**Computed Single and Combined Changes in a Minibinder Against a PadR-like Regulator**

The target is a PadR-like family transcriptional regulator from Methanobrevibacter; the sequence shown may be one domain of it.

Target sequence: MDINESLKNEYSKFFRENKVLQHSVNGFSRFLILWTIKHNGKIHGYAIMKEIDEFFGILIDDGSLNKISPSKIYPILNKMEETGLITSNSEIQDNKELKFYEITDKGNFLLEYIRENYLKIKNTSKGSLFFEEFLD

Starting binder sequence: NDEDEEEADEAARRLIAELQARMLAEAEGEEREKARIAFEILDELFDDYPRFQLAVLQFLYMGQRAAQQ

This is the structural model for those sequences.
Amino acid sequence: MDINESLKNEYSKFFRENKVLQHSVNGFSRFLILWTIKHNGKIHGYAIMKEIDEFFGILIDDGSLNKISPSKIYPILNKMEETGLITSNSEIQDNKELKFYEITDKGNFLLEYIRENYLKIKNTSKGSLFFEEFLD
Amino acid sequence: NDEDEEEADEAARRLIAELQARMLAEAEGEEREKARIAFEILDELFDDYPRFQLAVLQFLYMGQRAAQQ
Repeated sequence: MDINESLKNEYSKFFRENKVLQHSVNGFSRFLILWTIKHNGKIHGYAIMKEIDEFFGILIDDGSLNKISPSKIYPILNKMEETGLITSNSEIQDNKELKFYEITDKGNFLLEYIRENYLKIKNTSKGSLFFEEFLD
Repeated sequence: NDEDEEEADEAARRLIAELQARMLAEAEGEEREKARIAFEILDELFDDYPRFQLAVLQFLYMGQRAAQQ
């Protein structure tokens, strides 16, 4: 193995093993899943996966992230229901039972609390100037 | 490695506890009770990702400090 091949293997290993990035994406995805459920009001697990994949679209297309899988999302949804952040219900549609998810008051409280704190920062004199220039 | 990640997570959990106590001590009125409720929910939502939880908490502290100006 020449030295250039060894250096390429080292860079590939570094990118594969970037645990800080993985940790941050995984944490943010839980927030994003909760927000997605709130924003849609009532949503099936398949559609949640589609929304998450679309949010990360460019990163998935370039190989930086994998698509979220059923084996990844459903444990998250079960945990959110167990802790009271969302609820699930079943409906019969075309003689098939379909499960959907909805946010609870507890889940909404957290999202609104974060939003309120975002607004406090945005409404500082420097924050207002910055956000008005780039977001409107 | 896995031991380094666990060490970083343990450090983040200690810092979360310290920052939450500080935020509650500095919070006033209804904001203290709202913070207490939010902190319990954050612990449940992000228990596997304490380093990300700490970043969220730091963001919330910025908001608390901004509102007191």

All structures and binding outcomes described here are computed predictions; none has been measured.

Trial 1. The M to A variant at position 62, in the binder's helix 3, is scored against the reference, here the starting design. Its predicted binding is judged equivalent. M62 lies against the target's I121, and the much smaller A62 still reaches it. The likely reason is that a short nonpolar side chain is enough for this contact. The reference keeps M62.

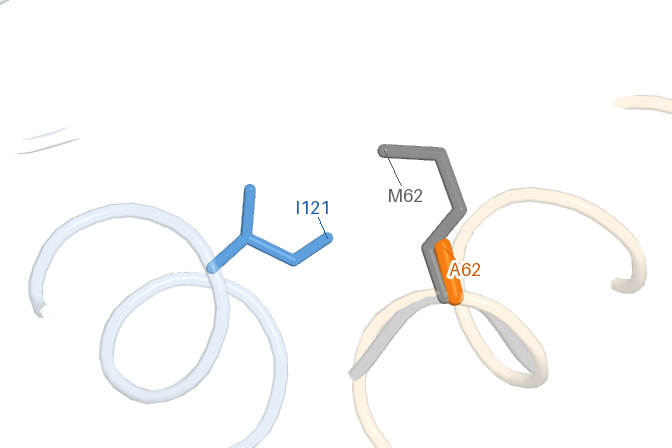
Close-up of M to A at position 62 beside target residue I121, with the old side chain gray, the new one orange and the target blue. Dashes in these pictures mark polar contacts in a single prediction; the text goes by what most predictions agree on, which may be fewer bonds.

Trial 2. E to D at position 44, in helix 2, vs. the reference: predicted equivalent. E44 touches the target's T83 and forms a salt bridge with its K106. D44 does both, presumably because it carries the same negative charge on a side chain only slightly shorter. Nearby, the backbone H-bond from L45 to the target's R30 and the salt bridge from D47 to R30 disappear, at no predicted cost. The reference keeps E44.

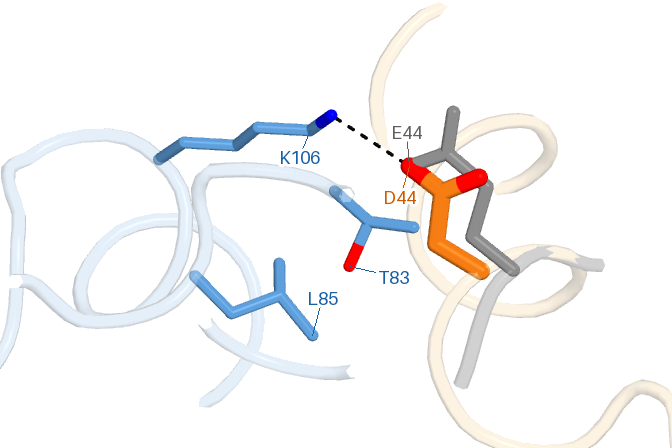
Close-up of E to D at position 44 with target residues T83, L85 and K106.

Trial 3. Under F to L at position 59, in helix 3, the interface with the target is expected to become neither stronger nor weaker. F59 lies against the target's N117, Y118 and I121, whereas L59 keeps only I121. Leucine is smaller and lacks the aromatic ring, but it is still nonpolar, which may be what matters most beside I121. The reference keeps F59.

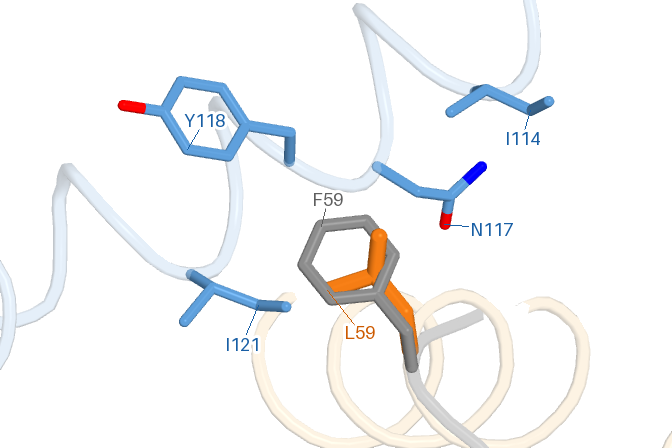
Close-up of F to L at position 59 with target residues I114, N117, Y118 and I121.

Trial 4. Three changes are made together: L to Q at position 42 in helix 2, and R to F at position 51 and F to M at position 59 in helix 3. In the computational screen, the combination is predicted to weaken binding. Q42 hardly meets the target's L110, which L42 covers, and F51 gives up the H-bonds and contact that R51 makes with H23. M59 holds all the contacts of F59. Polar glutamine probably suits nonpolar L110 less well than leucine does, but the trial cannot say which change is responsible. None is carried forward.

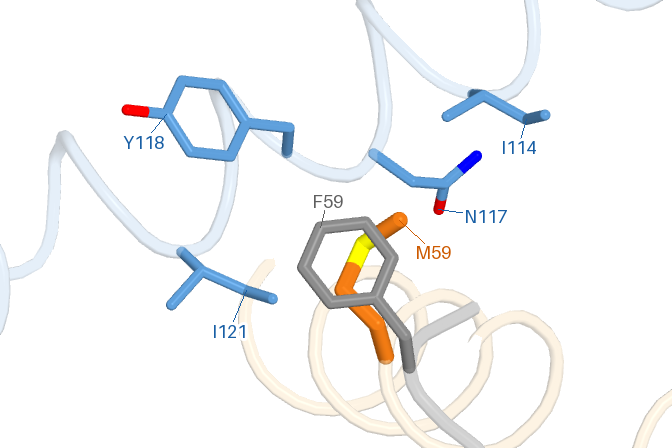
Close-up of F to M at position 59, one of the three changes, with target residues I114, N117, Y118 and I121.

Trial 5. With A to Y at position 38, in helix 2, binding to the target is presumably much reduced. A38 touches only the target's Y113, while Y38 touches F109, L110 and Y113. Despite these added contacts, neighboring K34 loses its contact with F109 and its salt bridge with E116, and E31 loses its salt bridge with K120. The large aromatic side chain is probably too bulky for this site. The reference keeps A38.

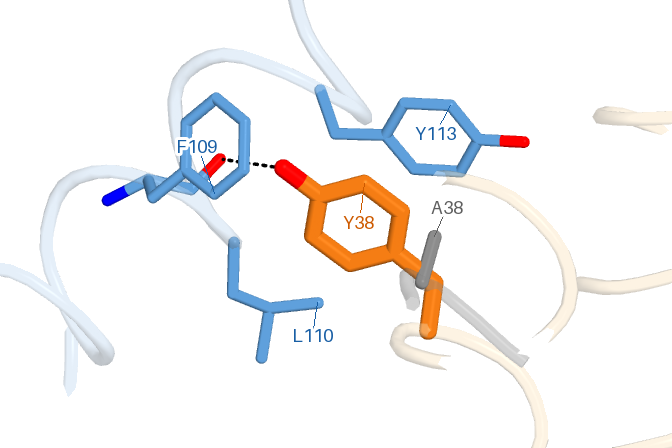
Close-up of A to Y at position 38 with target residues F109, L110 and Y113.

Trial 6. The G to E variant at position 63, in helix 3, is scored against the reference, and its predicted binding is judged worse. G63 sits at the edge of the target's N117, K120 and I121, with little contact. E63 presses on N117 and I121 but forms no salt bridge with K120. A likely reason is that a charged side chain is a poor partner for nonpolar I121. Farther away, F46 also loses its contact with the target's F31. The reference keeps G63.

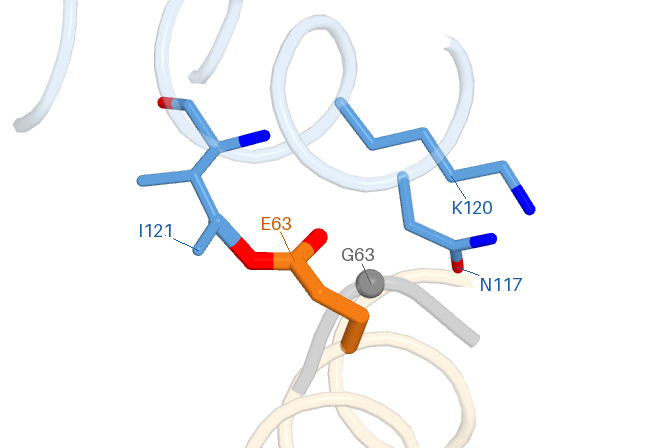
Close-up of G to E at position 63 with target residues N117, K120 and I121.

Trial 7. P to A at position 50, at the start of helix 3, vs. the reference: predicted weaker. Both P50 and A50 only graze the target's H23, so the direct contact does not explain the result. The nearby L45 backbone H-bond and the salt bridges from D47 and D48, all to the target's R30, are lost. Proline restricts the backbone more than alanine does, so the change may loosen this turn, though the contacts do not prove it. The reference keeps P50.

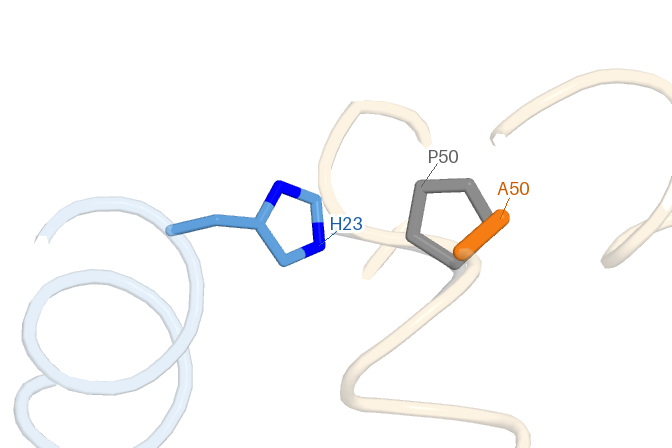
Close-up of P to A at position 50 beside target residue H23.

Trial 8. Under A to V at position 38, in helix 2, the interface with the target is expected to become stronger. A38 touches the target's Y113; V38 touches both Y113 and F109. As with tyrosine at this position, the salt bridges from E31 to K120 and from K34 to E116 are lost, so their loss alone does not decide the outcome. Valine probably adds nonpolar surface here without tyrosine's bulk. V38 is carried forward, and this design becomes the reference.

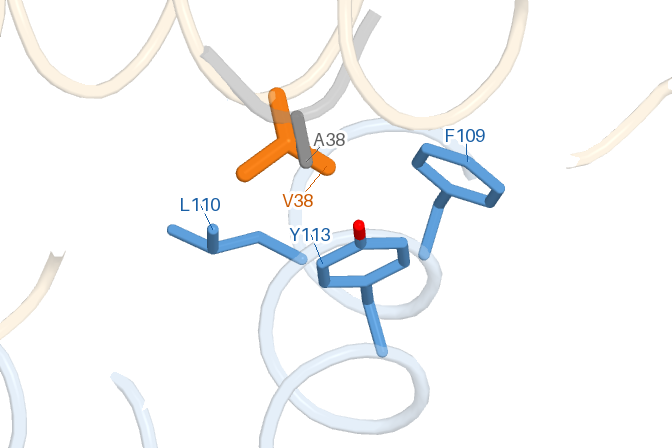
Close-up of A to V at position 38 with target residues F109, L110 and Y113.

Trial 9. Three changes in helix 3 are made together: R to I at position 51, L to T at position 60 and A to K at position 67. In the computational screen, the combination is predicted to weaken binding greatly. I51 loses all the contacts R51 makes with the target's H23. T60 keeps Y113 but loses N117, while K67 still lies against K120. Threonine's smaller, more polar side chain may fill the site of L60 poorly, but the three effects cannot be separated. None is carried forward.

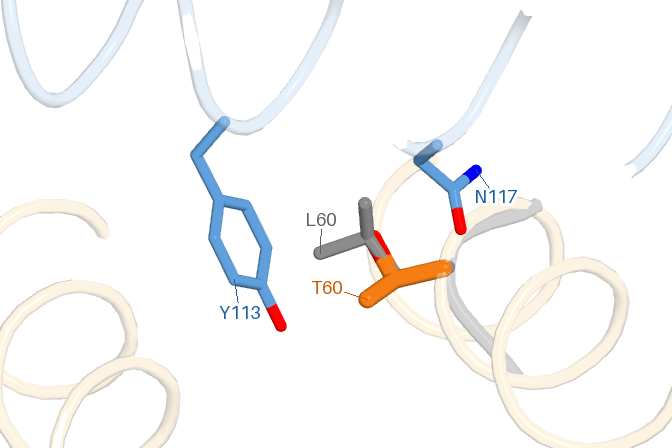
Close-up of L to T at position 60, one of the three changes, with target residues Y113 and N117.

Trial 10. Three changes are made together: E to P at position 44 and F to K at position 46, both in helix 2, and M to Y at position 62 in helix 3. With them, binding to the target is presumably much reduced. In the reference, E44 meets the target's T83, F46 sits against G27, R30 and F31, and M62 touches I121. The model does not place the changed binder reliably, so its new contacts cannot be read. Proline tends to disrupt a helix, which may contribute, but no single change can be blamed. None is carried forward.

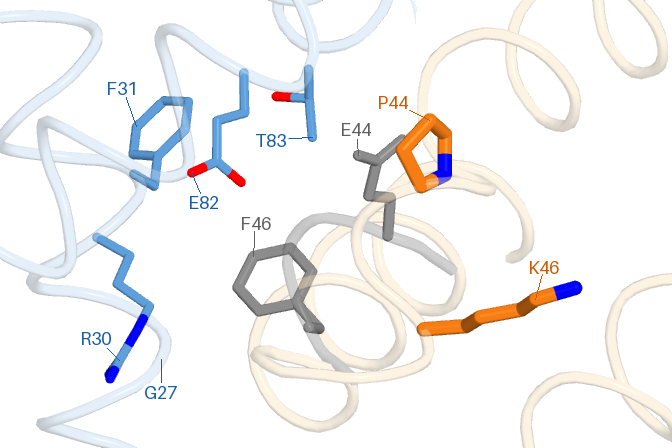
Close-up of E to P at position 44 and F to K at position 46 with target residues G27, R30, F31, E82 and T83.

Trial 11. The I to T variant at position 41, in helix 2, is scored against the reference, and its predicted binding is judged equivalent. I41 lies against the target's L85, K106 and L110; T41 keeps the first two and loses L110. Threonine is similar in size to part of isoleucine's side chain, which may be why most of the contact survives. The reference keeps I41.

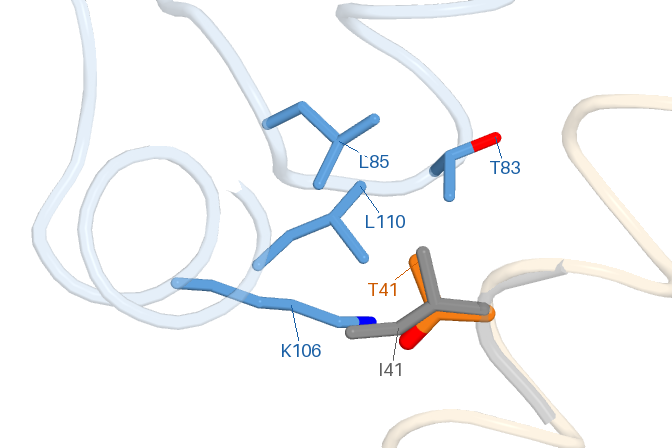
Close-up of I to T at position 41 with target residues T83, L85, K106 and L110.

Trial 12. L to M at position 45, near the end of helix 2, vs. the reference: predicted equivalent. L45 touches the target's R30 and L85, and its backbone H-bonds to R30. M45 keeps all of this and also reaches F31. Both side chains are nonpolar and similar in size, which probably explains the small effect. The reference keeps L45.

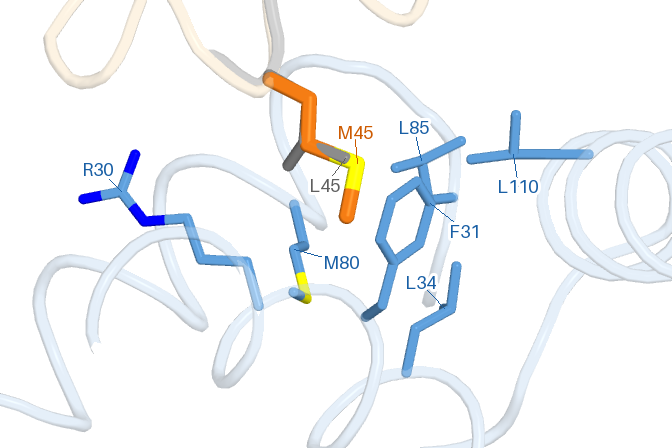
Close-up of L to M at position 45 with target residues R30, F31, L34, M80, L85 and L110.

Trial 13. Under L to I at the same position 45, the interface with the target is expected to become neither stronger nor weaker. I45 keeps the backbone H-bond to R30 and the contact with L85, but its side chain no longer rests on R30. Nearby, a salt bridge to the target's K79 passes from D47 to E44. As with methionine, a nonpolar side chain of similar size seems to be sufficient. The reference keeps L45.

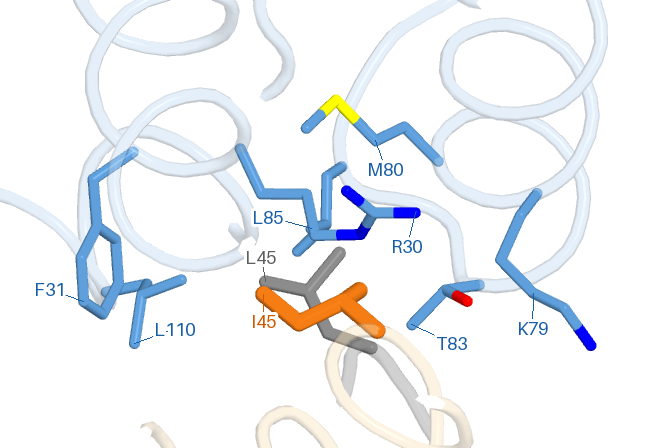
Close-up of L to I at position 45 with target residues R30, F31, K79, M80, T83, L85 and L110.

Trial 14. Three changes are made together: Y to W at position 49 in the loop, and F to W at position 52 and V to F at position 56 in helix 3. In the computational screen, the combination is predicted to weaken binding greatly. W49 keeps the target's H23 and N26 but loses G27 and R30. W52 loses S24 and the backbone H-bond to H23, while F56 keeps F31 and adds I114. All three new side chains are larger, so crowding is a plausible cause, but the contributions cannot be separated. None is carried forward.

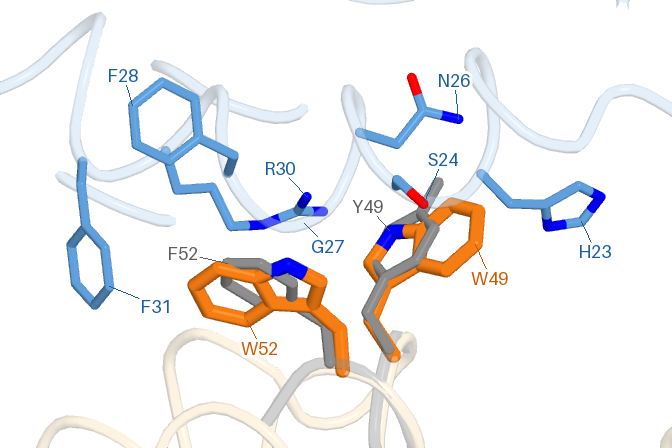
Close-up of F to W at position 52 and Y to W at position 49 with target residues H23, S24, N26, G27, F28, R30 and F31.

Trial 15. With R to T at position 51, in helix 3, binding to the target is presumably maintained. R51 has H-bonds and side-chain contact with the target's H23; T51 has no lasting contact with the target. Elsewhere, Y49 gains an H-bond to the backbone of H23, and D48 gains a salt bridge with R30. These new polar contacts may offset the loss. The reference keeps R51.

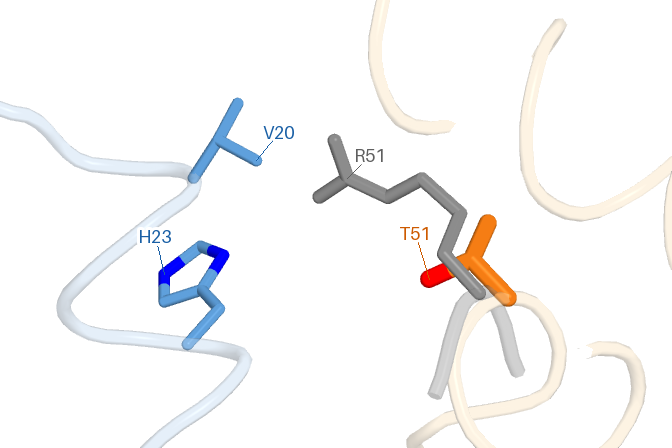
Close-up of R to T at position 51 with target residues V20 and H23.

Trial 16. The Q to R variant at position 64, in helix 3, is scored against the reference, and its predicted binding is judged equivalent. Q64 and R64 both sit at the margin, scarcely meeting the target's N117. The added positive charge probably matters little because it finds no partner on the target. The reference keeps Q64.

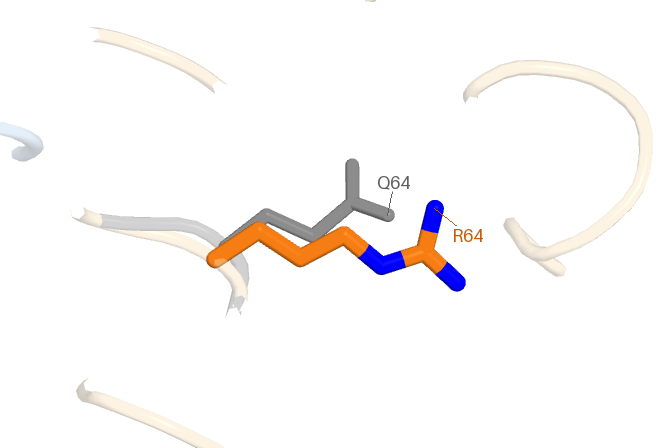
Close-up of Q to R at position 64, where no target residue is close enough to be drawn.

Trial 17. Y to N at position 49, in the loop between helices 2 and 3, vs. the reference: predicted stronger. Y49 lies against the target's H23, N26, G27 and R30. N49 gives up that broad contact and instead H-bonds to N26 and to the backbone of H23. D48 also gains a salt bridge with R30. A small polar side chain probably suits this polar patch better than a large aromatic one. N49 is carried forward with V38, and this design becomes the reference.

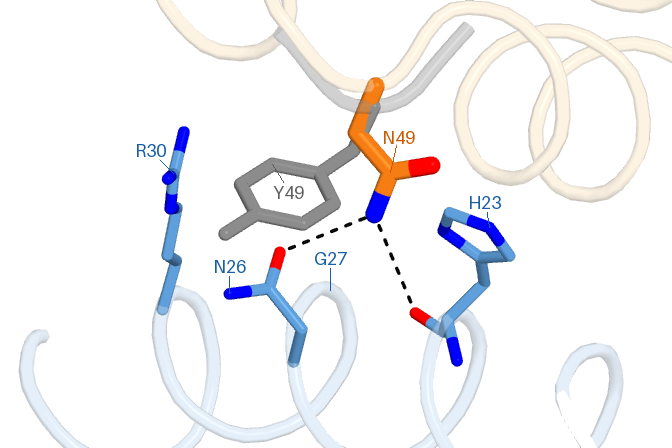
Close-up of Y to N at position 49 with target residues H23, N26, G27 and R30.

Trial 18. Three changes are made together: A to E at position 11 and A to P at position 17, both in helix 1, and K to R at position 34 in helix 2. Under them, the interface with the target is expected to become stronger. Positions 11 and 17 have no lasting contact with the target before or after. R34 keeps K34's contacts with the target's F109 and Y113 and adds a salt bridge with E116, while E31 gains contact with Y113 and an H-bond to it. Arginine's positive charge fits negative E116, but the trial does not isolate its effect. All three changes are carried forward.

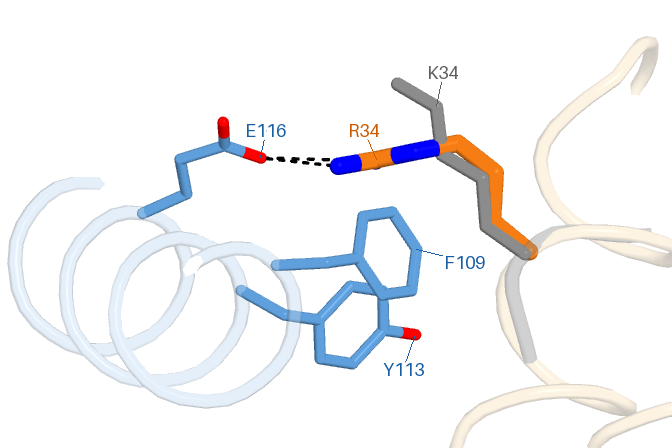
Close-up of K to R at position 34, one of the three changes, with target residues F109, Y113 and E116.

The design from trial 18 is the overall best. It carries E11, P17, R34, V38 and N49, and its binding is predicted to be far better than that of the starting design.

Final binder sequence: NDEDEEEADEEARRLIPELQARMLAEAEGEERERARIVFEILDELFDDNPRFQLAVLQFLYMGQRAAQQ

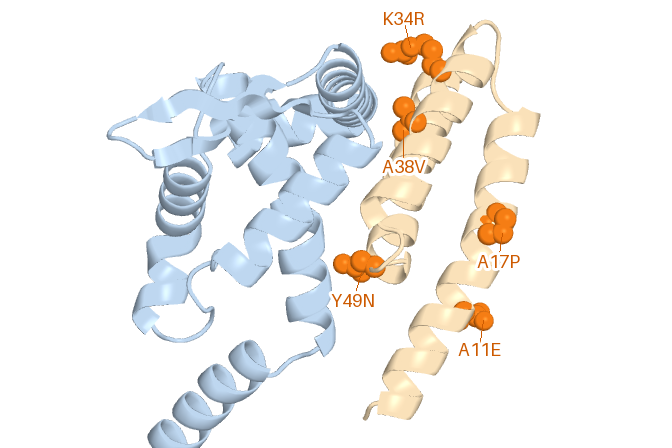
The whole final complex, with the target pale blue, the binder pale orange and the side chains that differ from the start shown as orange spheres.

What this target wants from a binder, as far as the predictions show, is a nonpolar helix 2 against F109, L110 and Y113, with charges at its edges. Position 38 favors a modest nonpolar side chain: valine is predicted better than alanine, and tyrosine much worse. Positions 41 and 45 tolerate similar-sized replacements. Position 44 accepts either acid, while proline there appears only in a combination that fails in the model. Arginine at position 34 is promising beside E116, though it is untested alone.

In the loop, position 49 favors small, polar asparagine near H23 and N26. Position 50 favors proline over alanine. In helix 3, F52 and V56 meet the patch around F28 and F31, and their larger replacements appear only in a much weaker combination. Positions 59 and 62 can take smaller nonpolar side chains, and position 51 can lose its contact with H23 without predicted cost. Position 63 is best left as glycine rather than glutamate. The predictions therefore advise against excess bulk at position 38 and a charged side chain at position 63, and urge caution with proline inside helix 2 and with polar replacements at positions 42 and 60, whose effects were never isolated.